Side-chain preferences at a nanobody interface with a metallo-beta-lactamase superfamily protein

The starting design is a 123-residue nanobody (VHH) that rests all three complementarity-determining regions (CDRs) against its target, a bacterial protein of the metallo-beta-lactamase superfamily. All structures and binding effects described here are computed rather than measured.

Target sequence: MIILQYGHTKTYFINGLLIDTDYAGTINQFFKCIKENNININDIKYILATHYHPDHIGIVPELMKLGIKLIVIDIQKDYIHFSDNIYKKDKLPFEPIDESKIIILPINKGREFFKSLNIDGEIISTTSHSNDSITIIFDNGDCIIGDIEPESYIDIYKGNNKLKEDWDKINSYNPKKIYYSHH

Starting design: QVQLVESGGGLVQAGGSLRLSCAASESTLFVQYMGWFRQAPGPEREFVATIDWWRGGTYYRNSVKGRFTISRDNAKNTVYLQMNNMKPEDTAVYYCAAKGPPRRLIGPDADYWGQGTQVTVSS

The two are predicted to dock like this:
């Protein structure tokens, strides 16, 4: 697994799969970053977003124009346009994701999809940060959790049940290494 | 870089109201959270209120809940703190703060701080 940093958000690359992107306007920094990591653009087959906030999907439309396929988990379907108005306010050149070119994947088919890429892992819902947030659990104990708040934050708020539920799910897999999007 | 400018501080009698404003000088695309902290005489800035620009959620310190309201004007890149039924213990320097994703702005870990505006509540 290769960690790509070309802005504010970490992008993960494994076996032709990108996990997350950065903000719109970072496409040239992305191209420089993959070249420095010996990744050819033609080796990138799929994009999977942990969730559809501006800092995780900003270059997705541009990468889709290059023929890279966006995998949308079923719980994310209603959120693929969440960031459109946020970008419109800032008048950045951001095109909405083309729904005619997406692949909808049921979350319970994540393991089968990953196996087709020689990835051993699965996808779980972890919705304390946003209703469309997912976590990727690799069988080696690596976890990509997106923007879920640290486990220590459970005790800061009484009744922080949704964050506790997310961490109970993640911990049930006995994680060895947690990958955040910004740290 | 985001620059934050507070205004609206001053002197108010107990039970009175003030409205603070904080304008961001540039695009707030990289800012998910904006909010208010305050510092009375003492070492620490305490959380007052925060708003999530992207999701619209608001969070308040318990001692101000029901008296203070945080709001925003997206077109002006401005947050407001409406402070009603003010008490002498609300006397402090109030700081505007802003932070990018992912964590809520409830601790003193902001990415950007304003210069502060004095609020004094006379008894």

Numbering is sequential along each chain and follows no antibody scheme. In CDR1, Leu29 lies against target Tyr23, Tyr87 and Leu92, while Trp54 of CDR2 covers target His53, Pro54, Asp55, Phe82 and Ile86. CDR3 runs from target Asp55 and His182 to Tyr157, its Arg104 forming a salt bridge with target Glu149. All mutations are in the binder.

1. The first candidate changes CDR3 Pro101 to Phe and Arg103 to Leu. The proline touches target Asp55 and His182, and the arginine target Pro150 and Tyr153. When the pair is modeled, the complex is greatly destabilized. No reliable placement emerges, so contacts cannot explain the loss.

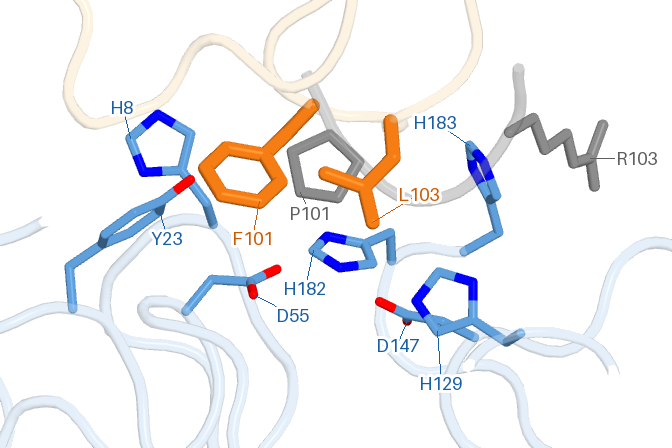
Pro101 to Phe and Arg103 to Leu, overlaid on the earlier pose near target Asp55 and His182, with old side chains gray, new ones orange and target residues blue. Here and below, any dashes link polar atoms that lie close in one sampled model; only those that persist from model to model count as bonds in the text.

2. In CDR1, Phe30 to Arg replaces a ring lying against target His8 and Tyr23, and Gln32 to Lys alters a residue grazing target His53 and His129. Predicted affinity is severely compromised. The binder's position becomes uncertain, and added positive charge may be unwelcome here.

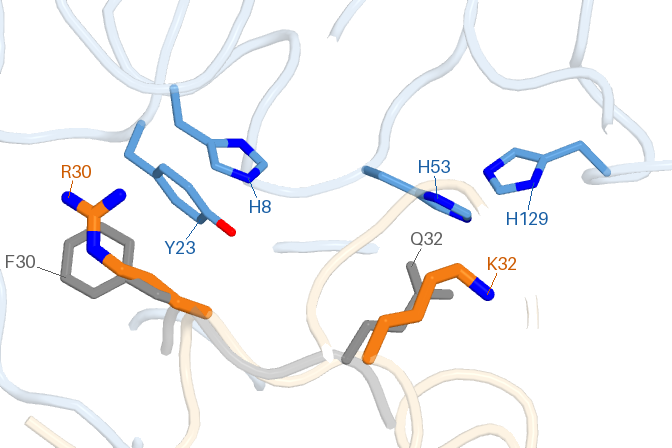
Phe30 to Arg and Gln32 to Lys, with target His8, Tyr23, His53 and His129.

3. Leu29 to Phe enlarges the residue beside target Tyr23, Tyr87 and Leu92, whose backbone hydrogen-bonds to target Asp90. The binder is predicted to hold the target less firmly. The ring reaches target Pro54 and Ile86, but the backbone bond disappears and binder Trp54 leaves target Phe82, suggesting crowding.

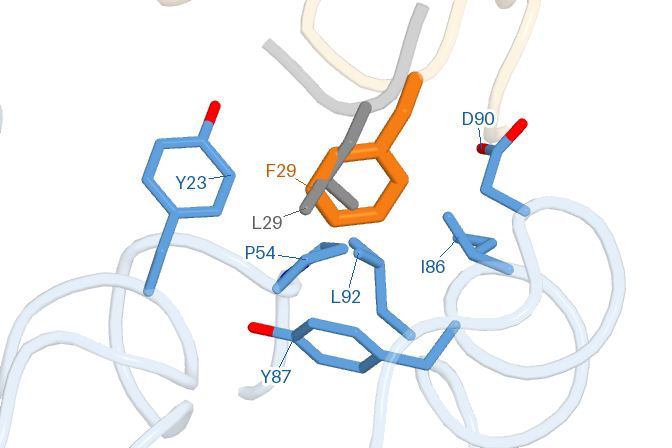
Leu29 to Phe among target Tyr23, Ile86, Tyr87 and Leu92.

4. Leu29 to Ile puts an isomer against the same largely hydrophobic patch. Calculations indicate that it favors complex formation, and this becomes the working design. Ile29 keeps the leucine's contacts, reaches target Pro54 and Ile86, and adds a backbone hydrogen bond to target Tyr23. Branching nearer the backbone probably fits the patch better.

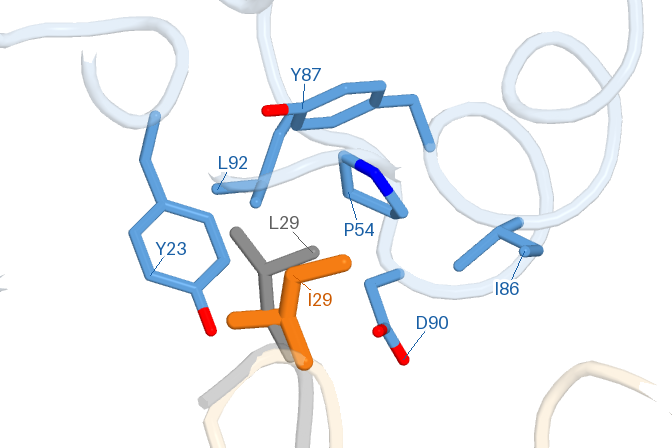
Leu29 to Ile among target Tyr23, Pro54, Ile86 and Asp90.

5. Thr28 to Ser removes a methyl group from a CDR1 residue that only brushes target Lys89 and Asp90. The modeled complex is essentially unaffected, and Thr28 stays. Serine still skims Asp90, and a hydrogen bond from binder Arg104 to target Asn160 is lost, apparently at little cost.

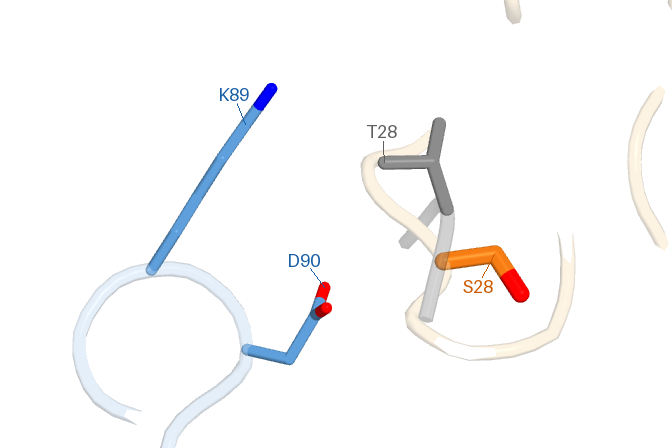
Thr28 to Ser beside target Lys89 and Asp90.

6. Ile29 to Thr brings a hydroxyl into the patch around target Tyr23 and Tyr87. Predicted affinity is compromised. Threonine gains a hydrogen bond to target Asp90 but gives up target Pro54, Ile86 and Tyr87, so polar bonding seems a poor substitute for nonpolar packing.

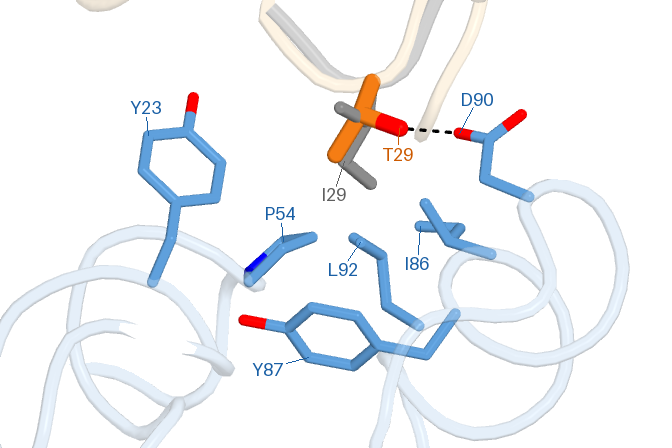
Ile29 to Thr among target Tyr23, Tyr87 and Asp90.

7. Phe30 to His changes the ring beside target His8 and Tyr23, while Gly107 to Thr adds a CDR3 side chain where there is no lasting contact. The binder is predicted to hold the target more firmly, and both mutations are carried forward. His30 keeps Tyr23, Thr107 meets target Ile156, and framework Phe47 and Tyr60 engage target Tyr157. Binder Thr28 also bonds to target Lys89, although Ile29 leaves target Pro54. Neither mutation can be credited separately.

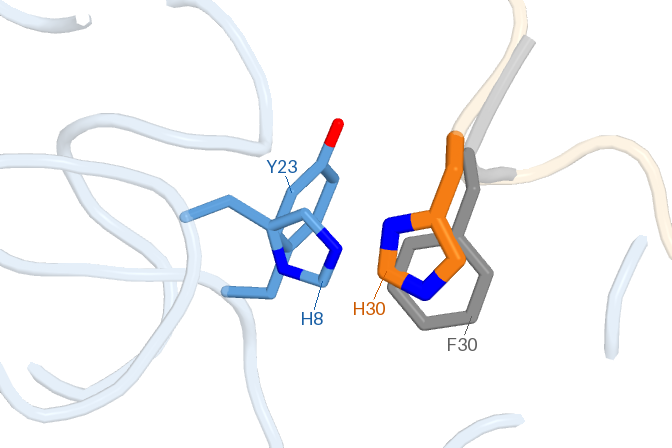
Phe30 to His beside target His8 and Tyr23.

8. Trp54 to Val shrinks the residue spanning target His53, Phe82 and their neighbors, and Pro102 to Leu alters the CDR3 contact with target Asp147 and His182. Calculations indicate that the pair strongly disfavors complex formation. No dependable pose results, though losing the broad indole surface is a plausible cause.

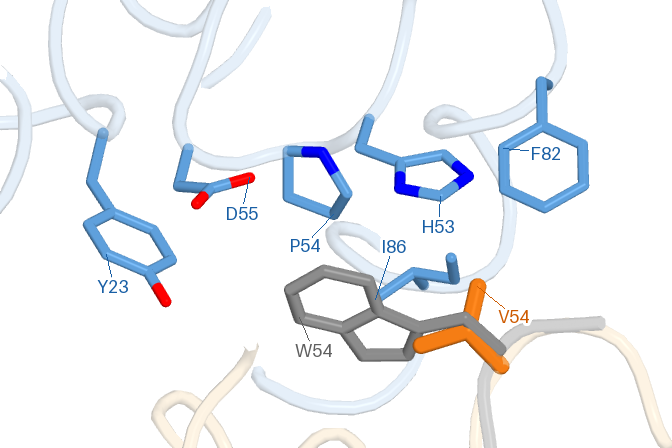
Trp54 to Val, overlaid on the earlier pose near target His53, Pro54, Phe82 and Ile86.

9. Ser27 to Arg replaces a CDR1 hydrogen-bond partner of target Asp90, and Pro101 to Ser replaces the ring against target Asp55 and His182. When these are modeled, the complex is greatly destabilized. Arg27 forms a salt bridge with Asp90, but Ser101 makes no stable contact, and binder Thr28 and Ile29 lose their hydrogen bonds to the target. Either mutation could be responsible.

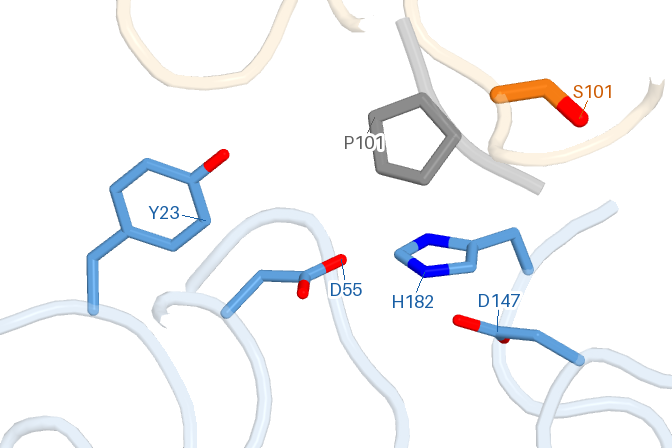
Pro101 to Ser near target Asp55 and His182.

10. Ile29 to Ala trims the side chain touching target Tyr23, Ile86, Tyr87, Asp90 and Leu92. Predicted affinity falls. Alanine touches only Asp90 and is presumably too short to fill the hydrophobic patch.

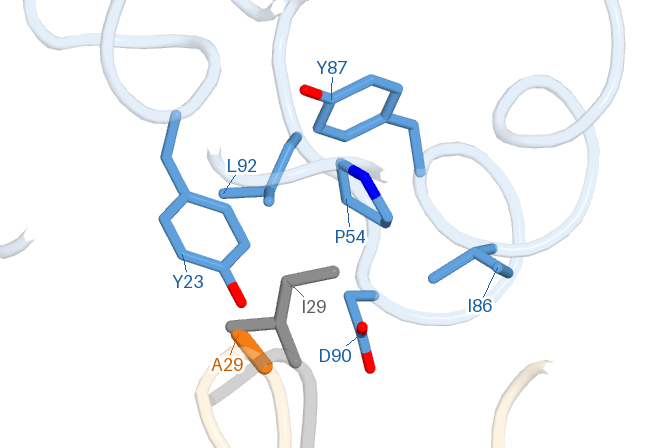
Ile29 to Ala among target Tyr23, Tyr87, Asp90 and Leu92.

11. Pro102 to Leu is paired with Ile106 to Thr in CDR3. The proline rests on target Asp147 and His182, and the isoleucine on target Ile156 and Tyr157. The binder is predicted to hold the target far less firmly. Its placement is unresolved, as in candidate 8, which casts suspicion on the shared Leu102 without isolating it.

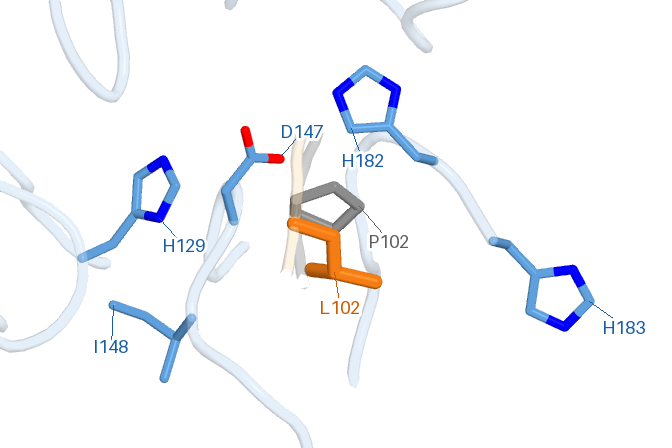
Pro102 to Leu near target Asp147 and His182.

12. Pro102 to Tyr alone changes that contact with target Asp147 and His182. Calculations indicate that it is roughly neutral toward complex formation, and the working design keeps proline. Tyrosine lies against target His182 and His183, perhaps offsetting the lost Asp147 contact, so proline appears replaceable here.

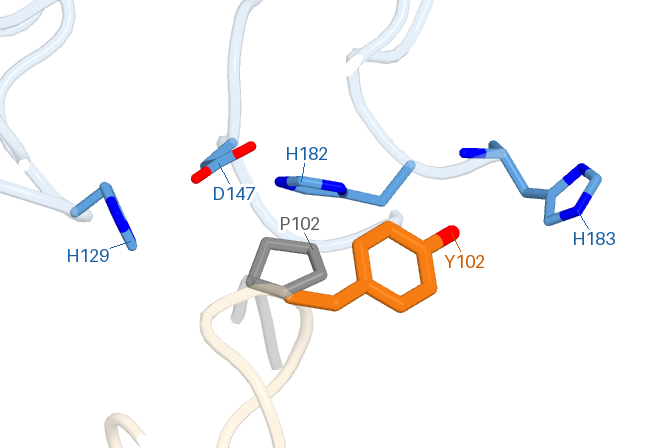
Pro102 to Tyr near target Asp147, His182 and His183.

13. Trp54 to Val, at the patch around target Pro54 and Phe82, accompanies Pro102 to His, beside target Asp147 and His182. The modeled complex is greatly destabilized and offers no trustworthy contacts. Since position 102 tolerates tyrosine, the missing tryptophan is the likelier cause, although histidine may contribute.

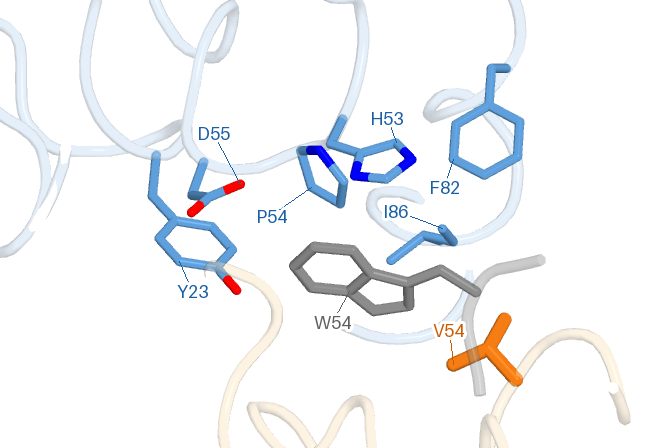
Trp54 to Val near target His53, Pro54 and Phe82.

14. Ile106 to Thr alone puts a smaller, polar residue against target Ile156 and Tyr157. Predicted affinity is compromised. Threonine touches and hydrogen-bonds to Tyr157 but leaves Ile156, while binder Phe47, Tyr59 and Tyr60 all lose Tyr157. Isoleucine may therefore help organize this cluster. The larger loss in candidate 11 suggests that Leu102 adds its own penalty.

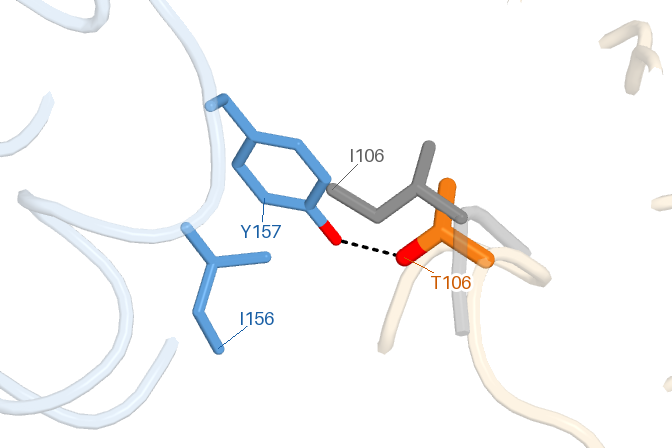
Ile106 to Thr beside target Ile156 and Tyr157.

15. Tyr33 to Lys replaces a CDR1 ring that scarcely reaches target His129. The binder is predicted to hold the target far less firmly, with no well-defined pose. So slight a contact does not explain this; the ring may support the binder's loops, or the charge may be unfavorable.

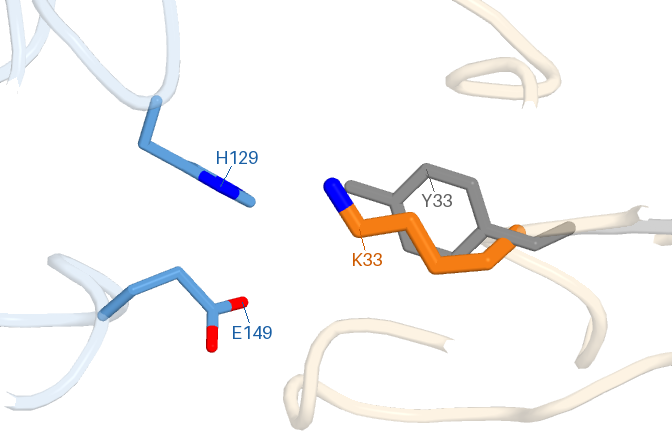
Tyr33 to Lys near target His129 and Glu149.

16. Arg55 to Glu reverses the charge of a CDR2 residue that touches target His53 and Ser130 and hydrogen-bonds to the backbone of target His129. Calculations indicate that it favors complex formation, and it joins the working design. Glutamate trades the His129 bond for one to His53 and adds packing against target Phe82. These gains seem to outweigh the nearby like charge of target Asp132.

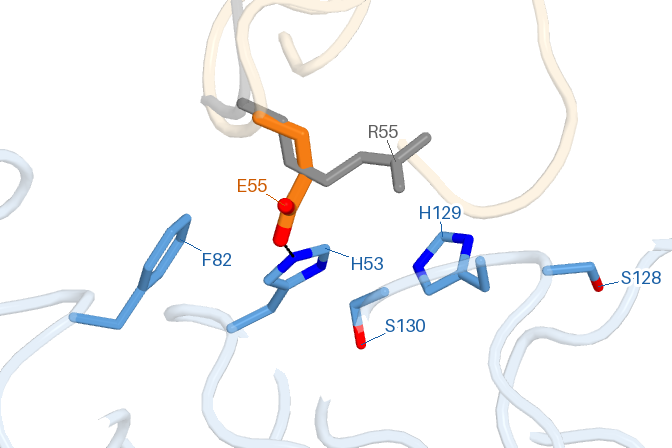
Arg55 to Glu among target His53, Phe82, His129 and Ser130.

17. Tyr33 to Phe removes a hydroxyl near target His129, and Tyr59 to Arg replaces a CDR2 ring resting on target Tyr157. When both are modeled, the complex is destabilized. Phe33 has no persistent contact. Arg59 still meets Tyr157, but hydrogen bonds from the binder Tyr60 backbone to that residue and from binder Arg104 to target Asn160 vanish. This may account for the loss, though neither mutation is isolated.

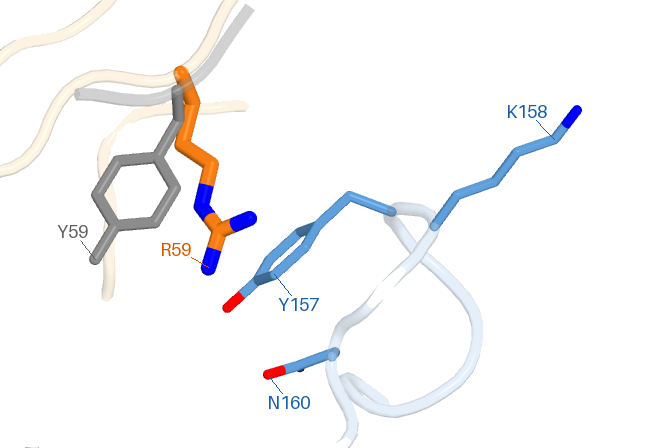
Tyr59 to Arg near target Tyr157, Lys158 and Asn160.

The best design overall is candidate 16, which carries Leu29 to Ile, Phe30 to His, Arg55 to Glu and Gly107 to Thr. Its predicted binding is far better than that of the starting design, and its interface is modeled with confidence.

Final design: QVQLVESGGGLVQAGGSLRLSCAASESTIHVQYMGWFRQAPGPEREFVATIDWWEGGTYYRNSVKGRFTISRDNAKNTVYLQMNNMKPEDTAVYYCAAKGPPRRLITPDADYWGQGTQVTVSS

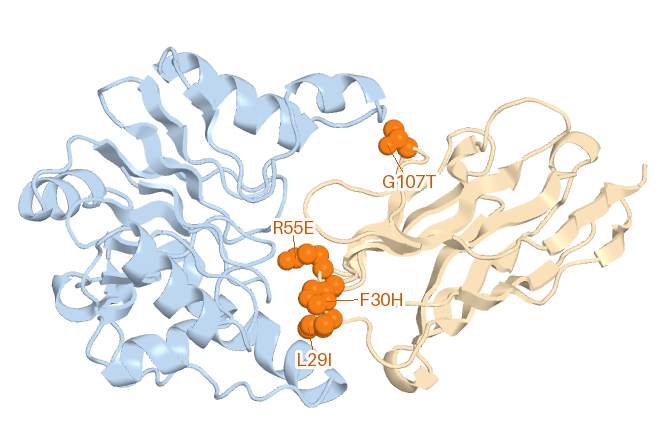
The final complex, with the target pale blue, the binder pale orange and side chains that differ from the start as orange spheres.

Against this target, the predictions favor a medium-sized, branched hydrophobic residue at binder position 29, facing target Tyr23, Tyr87 and Leu92. Isoleucine does best among those tried, ahead of leucine and of bulkier, smaller or polar replacements. They also favor glutamate over arginine at 55, bonding to target His53, and nonpolar Ile106 alongside binder Phe47, Tyr59 and Tyr60 around target Tyr157. His30 and Thr107 are supported only as a pair, and the Thr107 contact does not persist in the final model.

The broad ring of Trp54 and the compact Pro101 appear worth keeping, although that evidence comes from paired mutations, while position 102 accepts proline or tyrosine. The salt bridge from binder Arg104 to target Glu149 persists but is untested. The predictions argue against lysine at 33 and, less certainly, against leucine at 102 and added positive charge elsewhere in CDR1. They also discourage giving up hydrophobic packing at 29 or 106 for a new hydrogen bond.